User: The target is lipid A biosynthesis (KDO)2-(lauroyl)-lipid IVA acyltransferase from Holospora, possibly just one domain, and the binder is an 88-residue minibinder.

Target sequence: MKLPKHLSRCIKQGKYIIEFVGFSGIVAFFTLFRAKSASKIGGKFAQWVGPLLPVHRVGMKNLIHIFPNWSHSQRHCVLKKMWFHWGAVCAEYCHLKSLDFKHIEIKGEDLIRSFKDKPCIFISGHFGNFQIISFALQHLGFKVTQVYRQANNPWVDKTMQKFQRQTCNRVVSKENHSVKAIVETLQSHQAVLMLIDQKFSQGPLIPFLRHPAHTTVTPARCAKKYQCPLIPVYAQRLGENRFKIEFYPAIFYKDSFEEMIQRVNERLENEILQNPEQWFWIHKRWPFSYH

Starting binder: EVEVDEKTLEEFRERYGEYLKFAKPVDEEYMAKVFLKKEELRKFVEEKVEKNGGVAFNLYVDGVVYQYTFFRFAGKIKVMAYERRADD

Co-folded model of the target and the binder:
């Protein structure tokens, strides 16, 4: 028997309310702890629970293809560390407003100083604690529009936007008018921050960790149109609530969007190969069979 | 979708399997030359690349999987190869 549309909407709204209450409780819980303690507690919880989730299998499938010479034991070890890392990142999200810039290790500042008040696109990935990059950029004098992925729950999404705005000038959803906001930001001689490492089904196949993966070329199109660089940046975790942010040399458009994005991918590959546990492996990044 | 049906994969394996045992795993230029010489395979690959953006072949040799992926990149058809154990 099919449910009436009005009843289906009520059930959906009920699920959203329950999700929001749960989300708010988790946020309140982690806010009671200092950032370092919250980071450790979040990490331990995710490390305990994460391997039991169905998505853990996605991570194992990825590691089988990407690191074929690893044993299953090595793959499980990396994923357990990855769960700790992402649990810590989630807990640290609740403490973004308490970040202390002088306690974040910054490398490569000299490489970006000349792009202040000029259009540029900072490119990162779901590596380390990428959420702190905009905070560092603001303290370095950049006005930043951050592109983010909208949460399905609108109440949760609104709360997440409030947290993100504490660390950047503007936050835009990649699902809603993000191209317009990117254009406006670049035309205003300001910086965009976006991530490159999630599947974009409509994009071309571009090599990533020795396998072709569907990838957006929008940052490269914008870089060509506005004659501005893509600047790779990564926030490596050094410990609980301890980070190093490193900026890399600017990449300018030459003659191919795909080749420009491949160069961006190569920097992220280096970060992953050095610290594989800090990347978001439980994402269907490649067109592998994940059944 | 970049996967190939089992019948097409078996034909590729029959024609190229012995040769692939001696090829370097990342000899993309050589694989492109083989592709250009075999018109039926070339037409199939070009059709799938145009339709789906790419196509992949998995060849099973002595417990090892050799995957060859053809895809459009910067205006050309590129091939990438890698290997892994079959039972992973």
């Amino acid at each position: 028997m099919k449910l009436p549309k009005h009843l289906s909407r009520c059930i959906k709204q009920g699920k959203y309310i329950i999700e929001f209450v749960g989300f708010s409780g988790i946020v309140a819980f982690f806010t009671l702890f200092r950032a370092k303690s919250a980071s450790k507690i979040g990490g331990k919880f995710a490390q305990w629970v994460g391997p039991l989730l169905p998505v853990h299998r996605v991570g194992m499938k990825n590691l089988i293809h990407i690191f074929p010479n690893w044993s299953h034991s090595q793959r499980h070890c990396v994923l357990k560390k990855m769960w700790f890392h992402w649990g810590a990142v989630c807990a640290e999200y609740c403490h973004l407003k308490s970040l202390d810039f002088k306690h974040i290790e910054i490398k490569g500042e000299d490489l970006i100083r000349s792009f202040k008040d000029k259009p540029c696109i900072f490119i990162s990935g779901h590596f380390g604690n990428f959420q702190i990059i905009s905070f560092a950029l603001q303290h370095l004098g950049f006005k930043v529009t951050q592109v983010y992925r909208q949460a399905n729950n609108p109440w949760v999404d609104k709360t997440m936007q409030k947290f993100q705005r504490q660390t950047c000038n503007r936050v835009v959803s990649k699902e809603n008018h993000s191209v317009k906001a990117i254009v406006e930001t670049l035309q205003s001689h300001q910086a965009v921050l976006m991530l490159i490492d999630q599947k974009f089904s409509q994009g071309p196949l571009i090599p990533f960790l020795r396998h072709p993966a569907h990838t957006t070329v929008t940052p490269a199109r914008c870089a060509k149109k506005y004659q501005c660089p893509l600047i790779p940046v990564y926030a490596q975790r050094l410990g609980e609530n301890r980070f190093k942010i490193e900026f890399y040399p600017a990449i300018f458009y030459k003659d191919s969007f795909e080749e420009m994005i491949q160069r961006v991918n190569e920097r992220l590959e280096n970060e992953i190969l050095q610290n594989p546990e800090q990347w978001f492996w439980i994402h269907k990044r490649w067109p592998f069979s994940y059944h | 979708e970049v996967e190939v049906d089992e019948k097409t994969l078996e034909e590729f394996r029959e024609r190229y399997g012995e040769y692939l045992k001696f090829a370097k795993p990342v000899d993309e230029e050589y694989m492109a030359k083989v592709f250009l010489k075999k018109e039926e395979l070339r037409k199939f690959v070009e059709e799938k690349v145009e339709k789906n953006g790419g196509v992949a072949f998995n060849l099973y040799v002595d417990g090892v999987v050799y995957q060859y992926t053809f895809f459009r990149f910067a205006g050309k058809i590129k091939v990438m190869a890698y290997e892994r154990r079959a039972d992973d």

Where do they meet?

Model: The site includes the target's strand residues L205, I206, P207, H211 and P212, helical I64, H65, E258, E259 and Q262, and loop residue R210. The binder mainly uses its second and third strands. All structures and binding effects here are computed, not measured.

User: Each candidate is compared with the parent sequence, the best so far. What does G54L+R84T+D88N do?

Model: It is about as likely to bind, by the model, so the parent stays. In the binder's first strand, L54 rests against target L205, which glycine only grazes. In the third, T84 trades target H65 for P68, while terminal N88 gives up target I64 and hydrogen-bonds to the P68 backbone. Gains and losses may cancel.

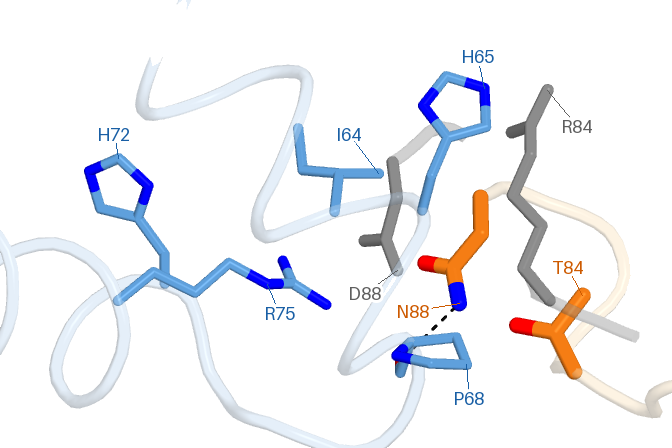
D88N and R84T near target I64, H65 and P68, with old side chains gray, new ones orange and target residues blue. Here and below, any dashes link polar atoms that lie close in one sampled model; the description keeps to bonds found in a majority of the models.

User: And G53I+F71L+D88F?

Model: Predicted binding becomes much less likely, with no reliable placement on the target. The parent's F71, in the second strand, lies against target L205, P207 and P212, and leucine may cover that nonpolar patch poorly. Replacing the flexible loop glycine, or D88 beside target I64, could also matter.

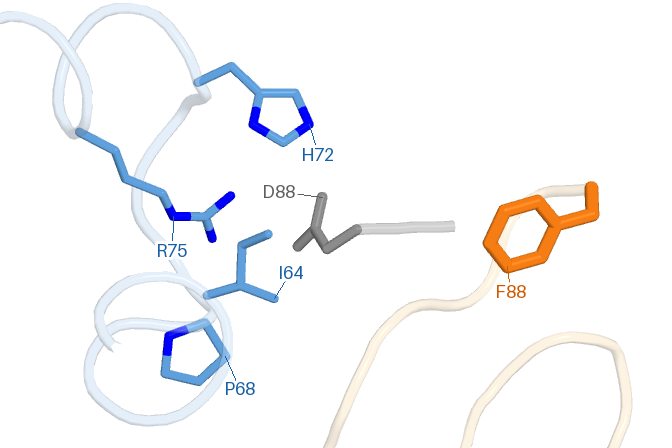
D88F overlaid on the parent's pose, near target I64, P68, H72 and R75.

User: How about F73I+Y82D+E83H?

Model: The model rates it far less likely to bind and cannot place it confidently. The candidate removes two rings: second-strand F73, which spans target I206, P207, E258, E259 and Q262, and third-strand Y82, which hydrogen-bonds to target H65. Binder E83 only brushes the target, but these effects cannot be separated.

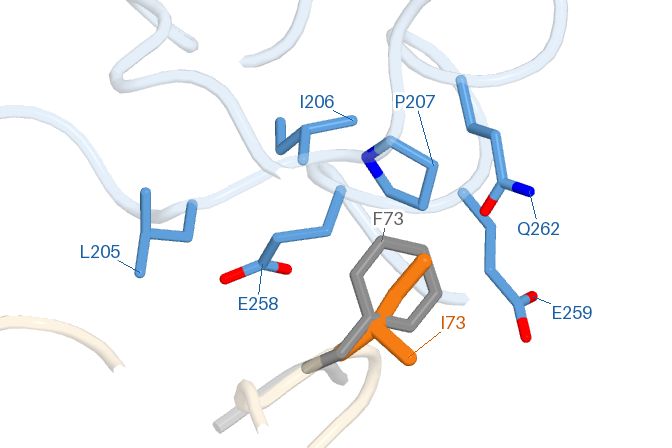
F73I beside target I206, P207, E258, E259 and Q262.

User: What about A74R alone?

Model: It is less likely to bind, by the model. The loop alanine sits against target E259, where a positive charge might seem welcome, yet no dependable pose emerges. The contacts leave this unexplained.

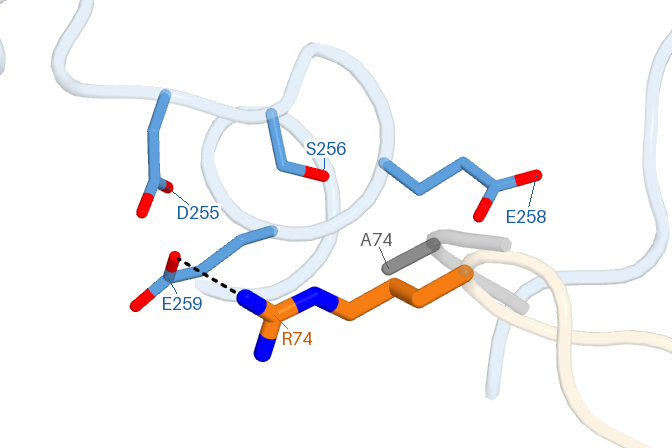
A74R near target D255, S256, E258 and E259.

User: What happens with E3P+F71W+R72F?

Model: The modelled chance of binding falls sharply, and the pose is uncertain. Binder E3 has no steady contact and R72 only skims target L205, so suspicion falls on the bulkier tryptophan at the F71 patch, though nothing isolates it.

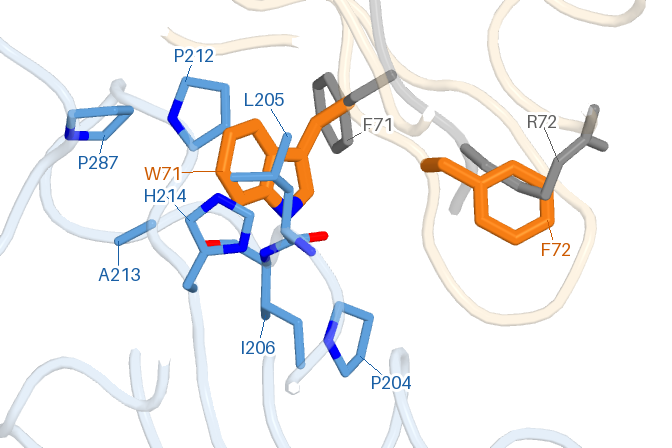
F71W and R72F overlaid on the parent's pose, near target L205, I206 and P212.

User: And T69M+K78Q+A81W?

Model: Binding is less likely in the prediction, with no settled pose. Second-strand T69 normally meets target P212, while third-strand K78 and A81 make little or no contact. Larger side chains at 69 or 81 might disturb the sheet's fit.

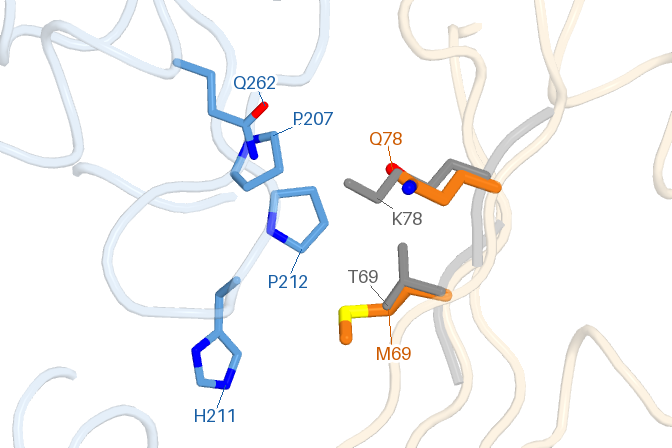
T69M and K78Q near target P207, H211, P212 and Q262.

User: What does Y82N do?

Model: It is much more likely to bind, by the model, and becomes the parent sequence. Tyrosine hydrogen-bonds to target H65 and leans on H211. Asparagine keeps that lean but hydrogen-bonds to H211 and the R210 backbone instead. Binder A74 also gains a backbone hydrogen bond to target E258, and binder R85 bonds to the target's P68 backbone. The short amide, both donor and acceptor, may let the sheet seat better.

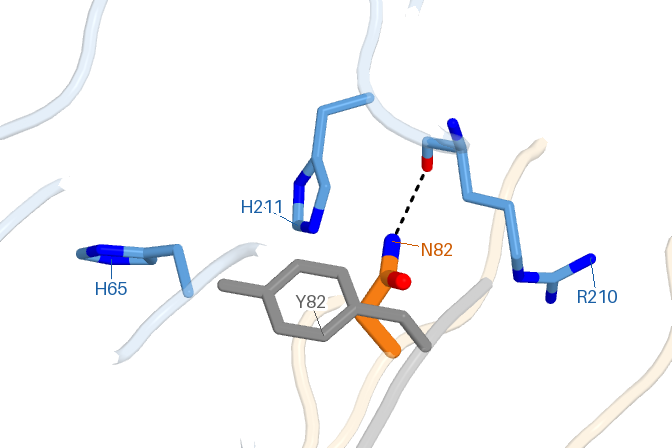
Y82N with target H65, R210 and H211.

User: What about A74R on this parent?

Model: The predicted likelihood of binding is essentially unchanged, so alanine stays. Arginine forms a salt bridge with target D255 and touches S256, while binder F73 loses target E259. N82 seems to make this replacement tolerable, but the added charge pair brings no net gain.

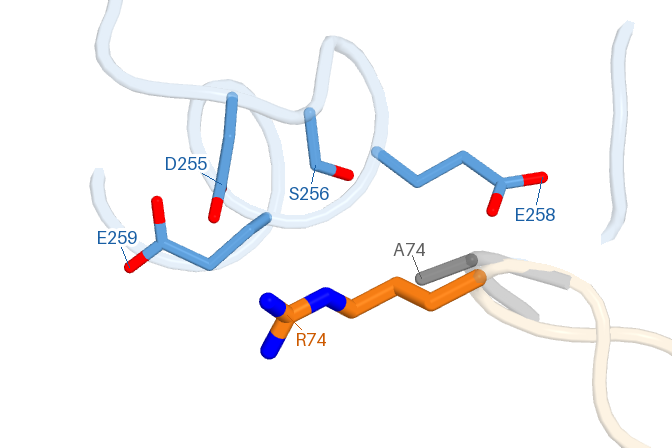
A74R beside target D255, S256, E258 and E259.

User: And F22L+V26S+A74R?

Model: By the model, it is neither more nor less likely to bind. Binder positions 22, in the first helix, and 26, in a loop, make no steady contact before or after. R74 again pairs with target D255 as F73 loses target E259. The parent stays.

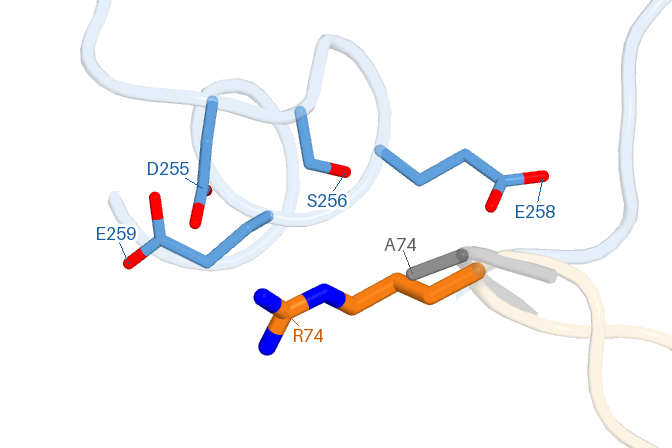
A74R in this combination, near target D255, E258 and E259.

User: How does R72N fare?

Model: Modelled binding is about equally likely, and the replacement is not kept. Either side chain only grazes target L205. Binder A74 loses its contacts with target E258 and E259, suggesting those are dispensable.

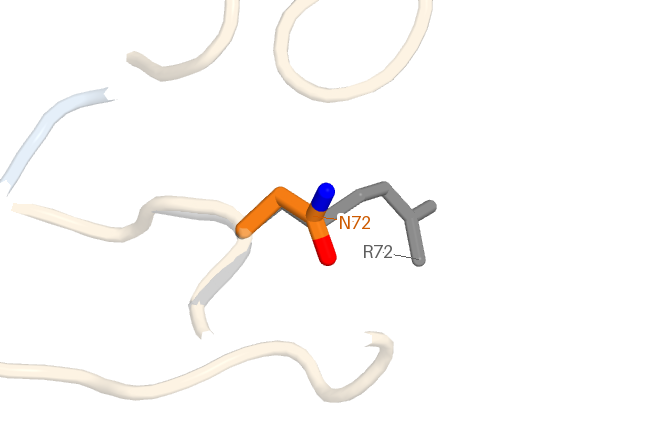
R72N, with no target residue near enough to draw.

User: What about R84L?

Model: The model makes binding far less likely. Arginine lies against target H65, which leucine hardly reaches, and binder D88 loses its contact with target I64 and salt bridge with R75. A new salt bridge from binder E28 to target R210 does not compensate. Since threonine is tolerated in an earlier combination, this position may prefer polarity without strictly needing arginine.

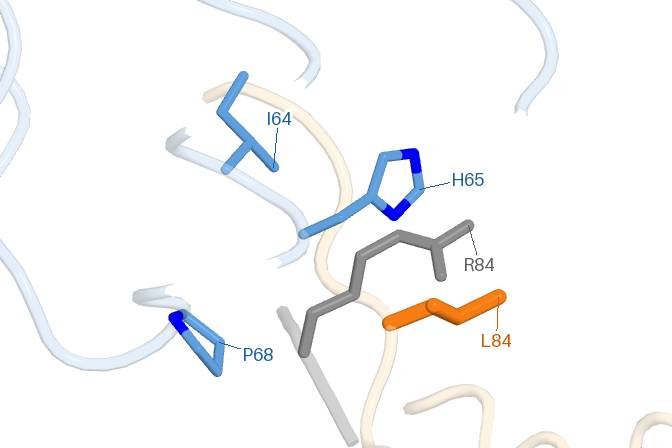
R84L near target I64, H65 and P68.

User: And F71S+F73L+R85K?

Model: This candidate is much less likely to bind, by the model, and has no trustworthy pose. Both phenylalanines around target P207 go, probably removing much of the nonpolar contact. Lysine also alters the binder residue that bonds to the target's P68 backbone.

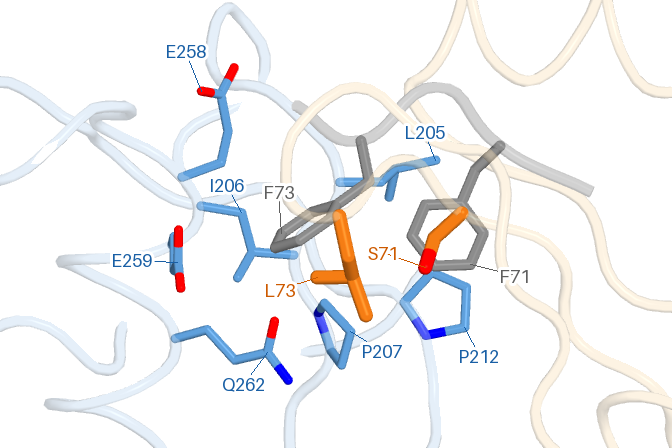
F73L and F71S near target L205, I206, P207 and P212.

User: What does F71E do alone?

Model: Predicted binding is far less likely, and the placement becomes unreliable. Target L205, P207 and P212 offer no charged partner for a carboxylate. This isolates position 71 and suggests it needs a hydrophobic side chain.

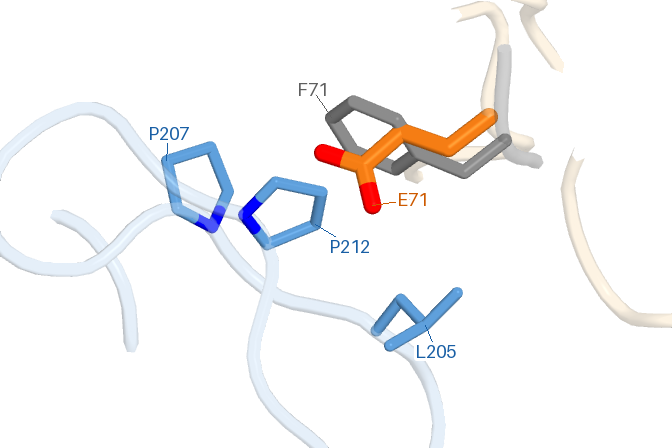
F71E overlaid on the parent's pose, by target L205, P207 and P212.

User: How about G54S+A74Y+E83L?

Model: It comes out much less likely to bind in the model. Y74 leaves target E258 and E259 to touch S256 and hydrogen-bond to the D255 backbone, while binder positions 54 and 83 remain marginal. R72N loses the same A74 contacts without penalty, so the cause is unclear.

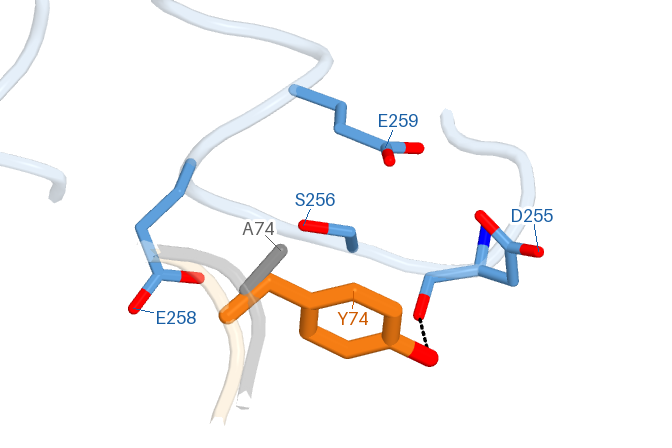
A74Y near target D255, S256, E258 and E259.

User: And F73E+A74V+R85L?

Model: The computed chance of binding drops steeply, with no convincing pose. Glutamate puts a negative charge where the ring meets target E258 and E259, plausibly repelling them. Valine adds branching to the loop, and leucine cannot offer R85's side-chain hydrogen bonding, so the blame may be shared.

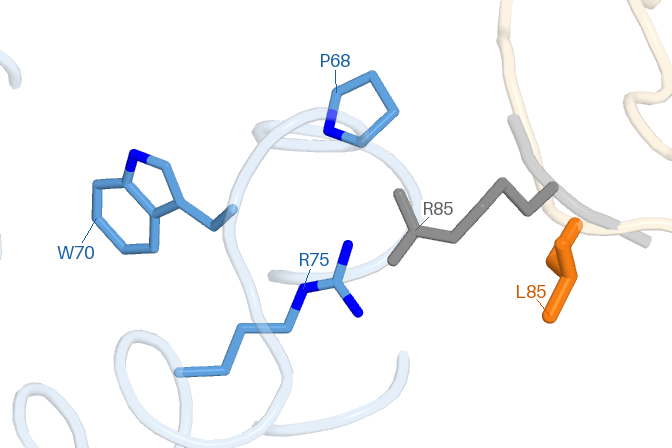
R85L overlaid on the parent's pose, near target P68, W70 and R75.

User: What about E1M+Y30F+E83R?

Model: It is more likely to bind, by the model, and becomes the parent sequence. The binder's N-terminal glutamate has no steady contact, whereas methionine settles against target L205 and P287, extending the nonpolar interface. F30, in the second helix, stays off the target, and R83 only brushes target P68. M1 is a plausible contributor, but the three change together.

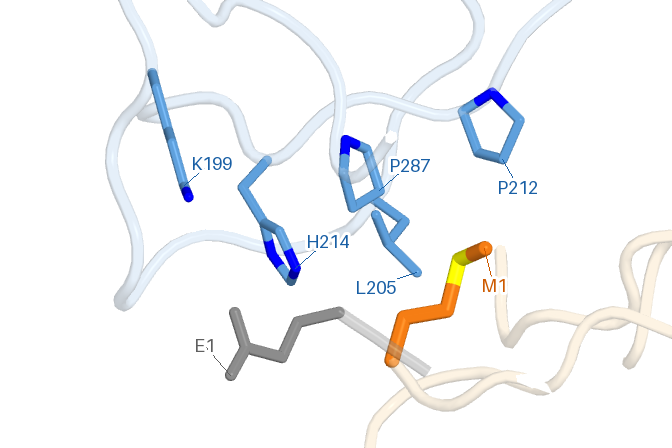
E1M near target L205, P212, H214 and P287.

User: And M1V+F73Q+M80W?

Model: The prediction is that binding is far less likely, with no firm pose. Valine may not reach target L205 and P287, glutamine removes the ring at 73, and tryptophan may crowd third-strand M80's place against target P207, R210 and H211.

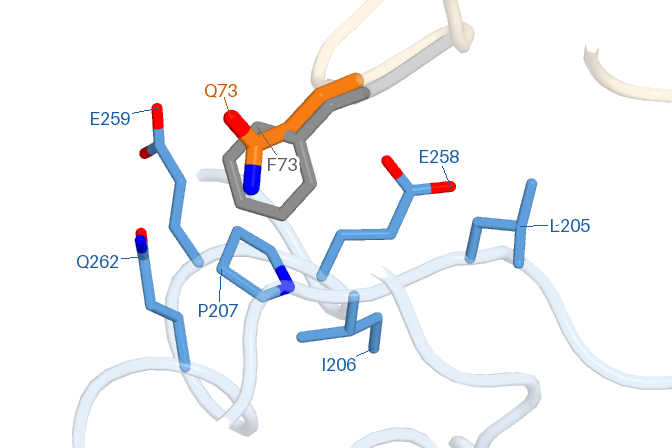
F73Q overlaid on the parent's pose, near target I206, P207, E258, E259 and Q262.

User: Which design is best overall?

Model: The one carrying E1M+Y30F+Y82N+E83R, which has a confidently predicted interface and is much more likely to bind than the start, by the model.

Final binder: MVEVDEKTLEEFRERYGEYLKFAKPVDEEFMAKVFLKKEELRKFVEEKVEKNGGVAFNLYVDGVVYQYTFFRFAGKIKVMANRRRADD

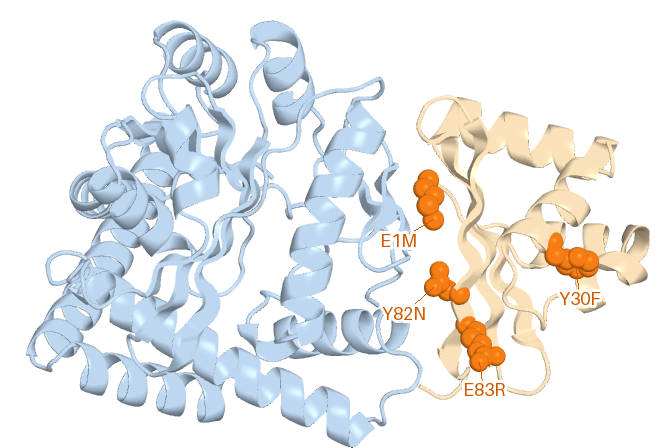
The final complex, with the target pale blue, the binder pale orange and side chains that differ from the start as orange spheres.

User: What does this target want from a binder?

Model: The predictions favor a nonpolar core around target L205, I206, P207 and P212, supplied by binder F71 and F73 and flanked by T69, M80 and possibly M1. Every candidate replacing either phenylalanine fares much worse, although only F71E is tested alone.

Beside that core, they favor a short amide at binder position 82, hydrogen-bonding to target R210 and H211, the clearest single gain. Binder R84 against target H65 is worth keeping, with R85 and D88 holding the nearby edge. Alanine suffices at 74.

They argue against negative charge at 71 and leucine at 84, and against assuming that an extra salt bridge improves predicted binding.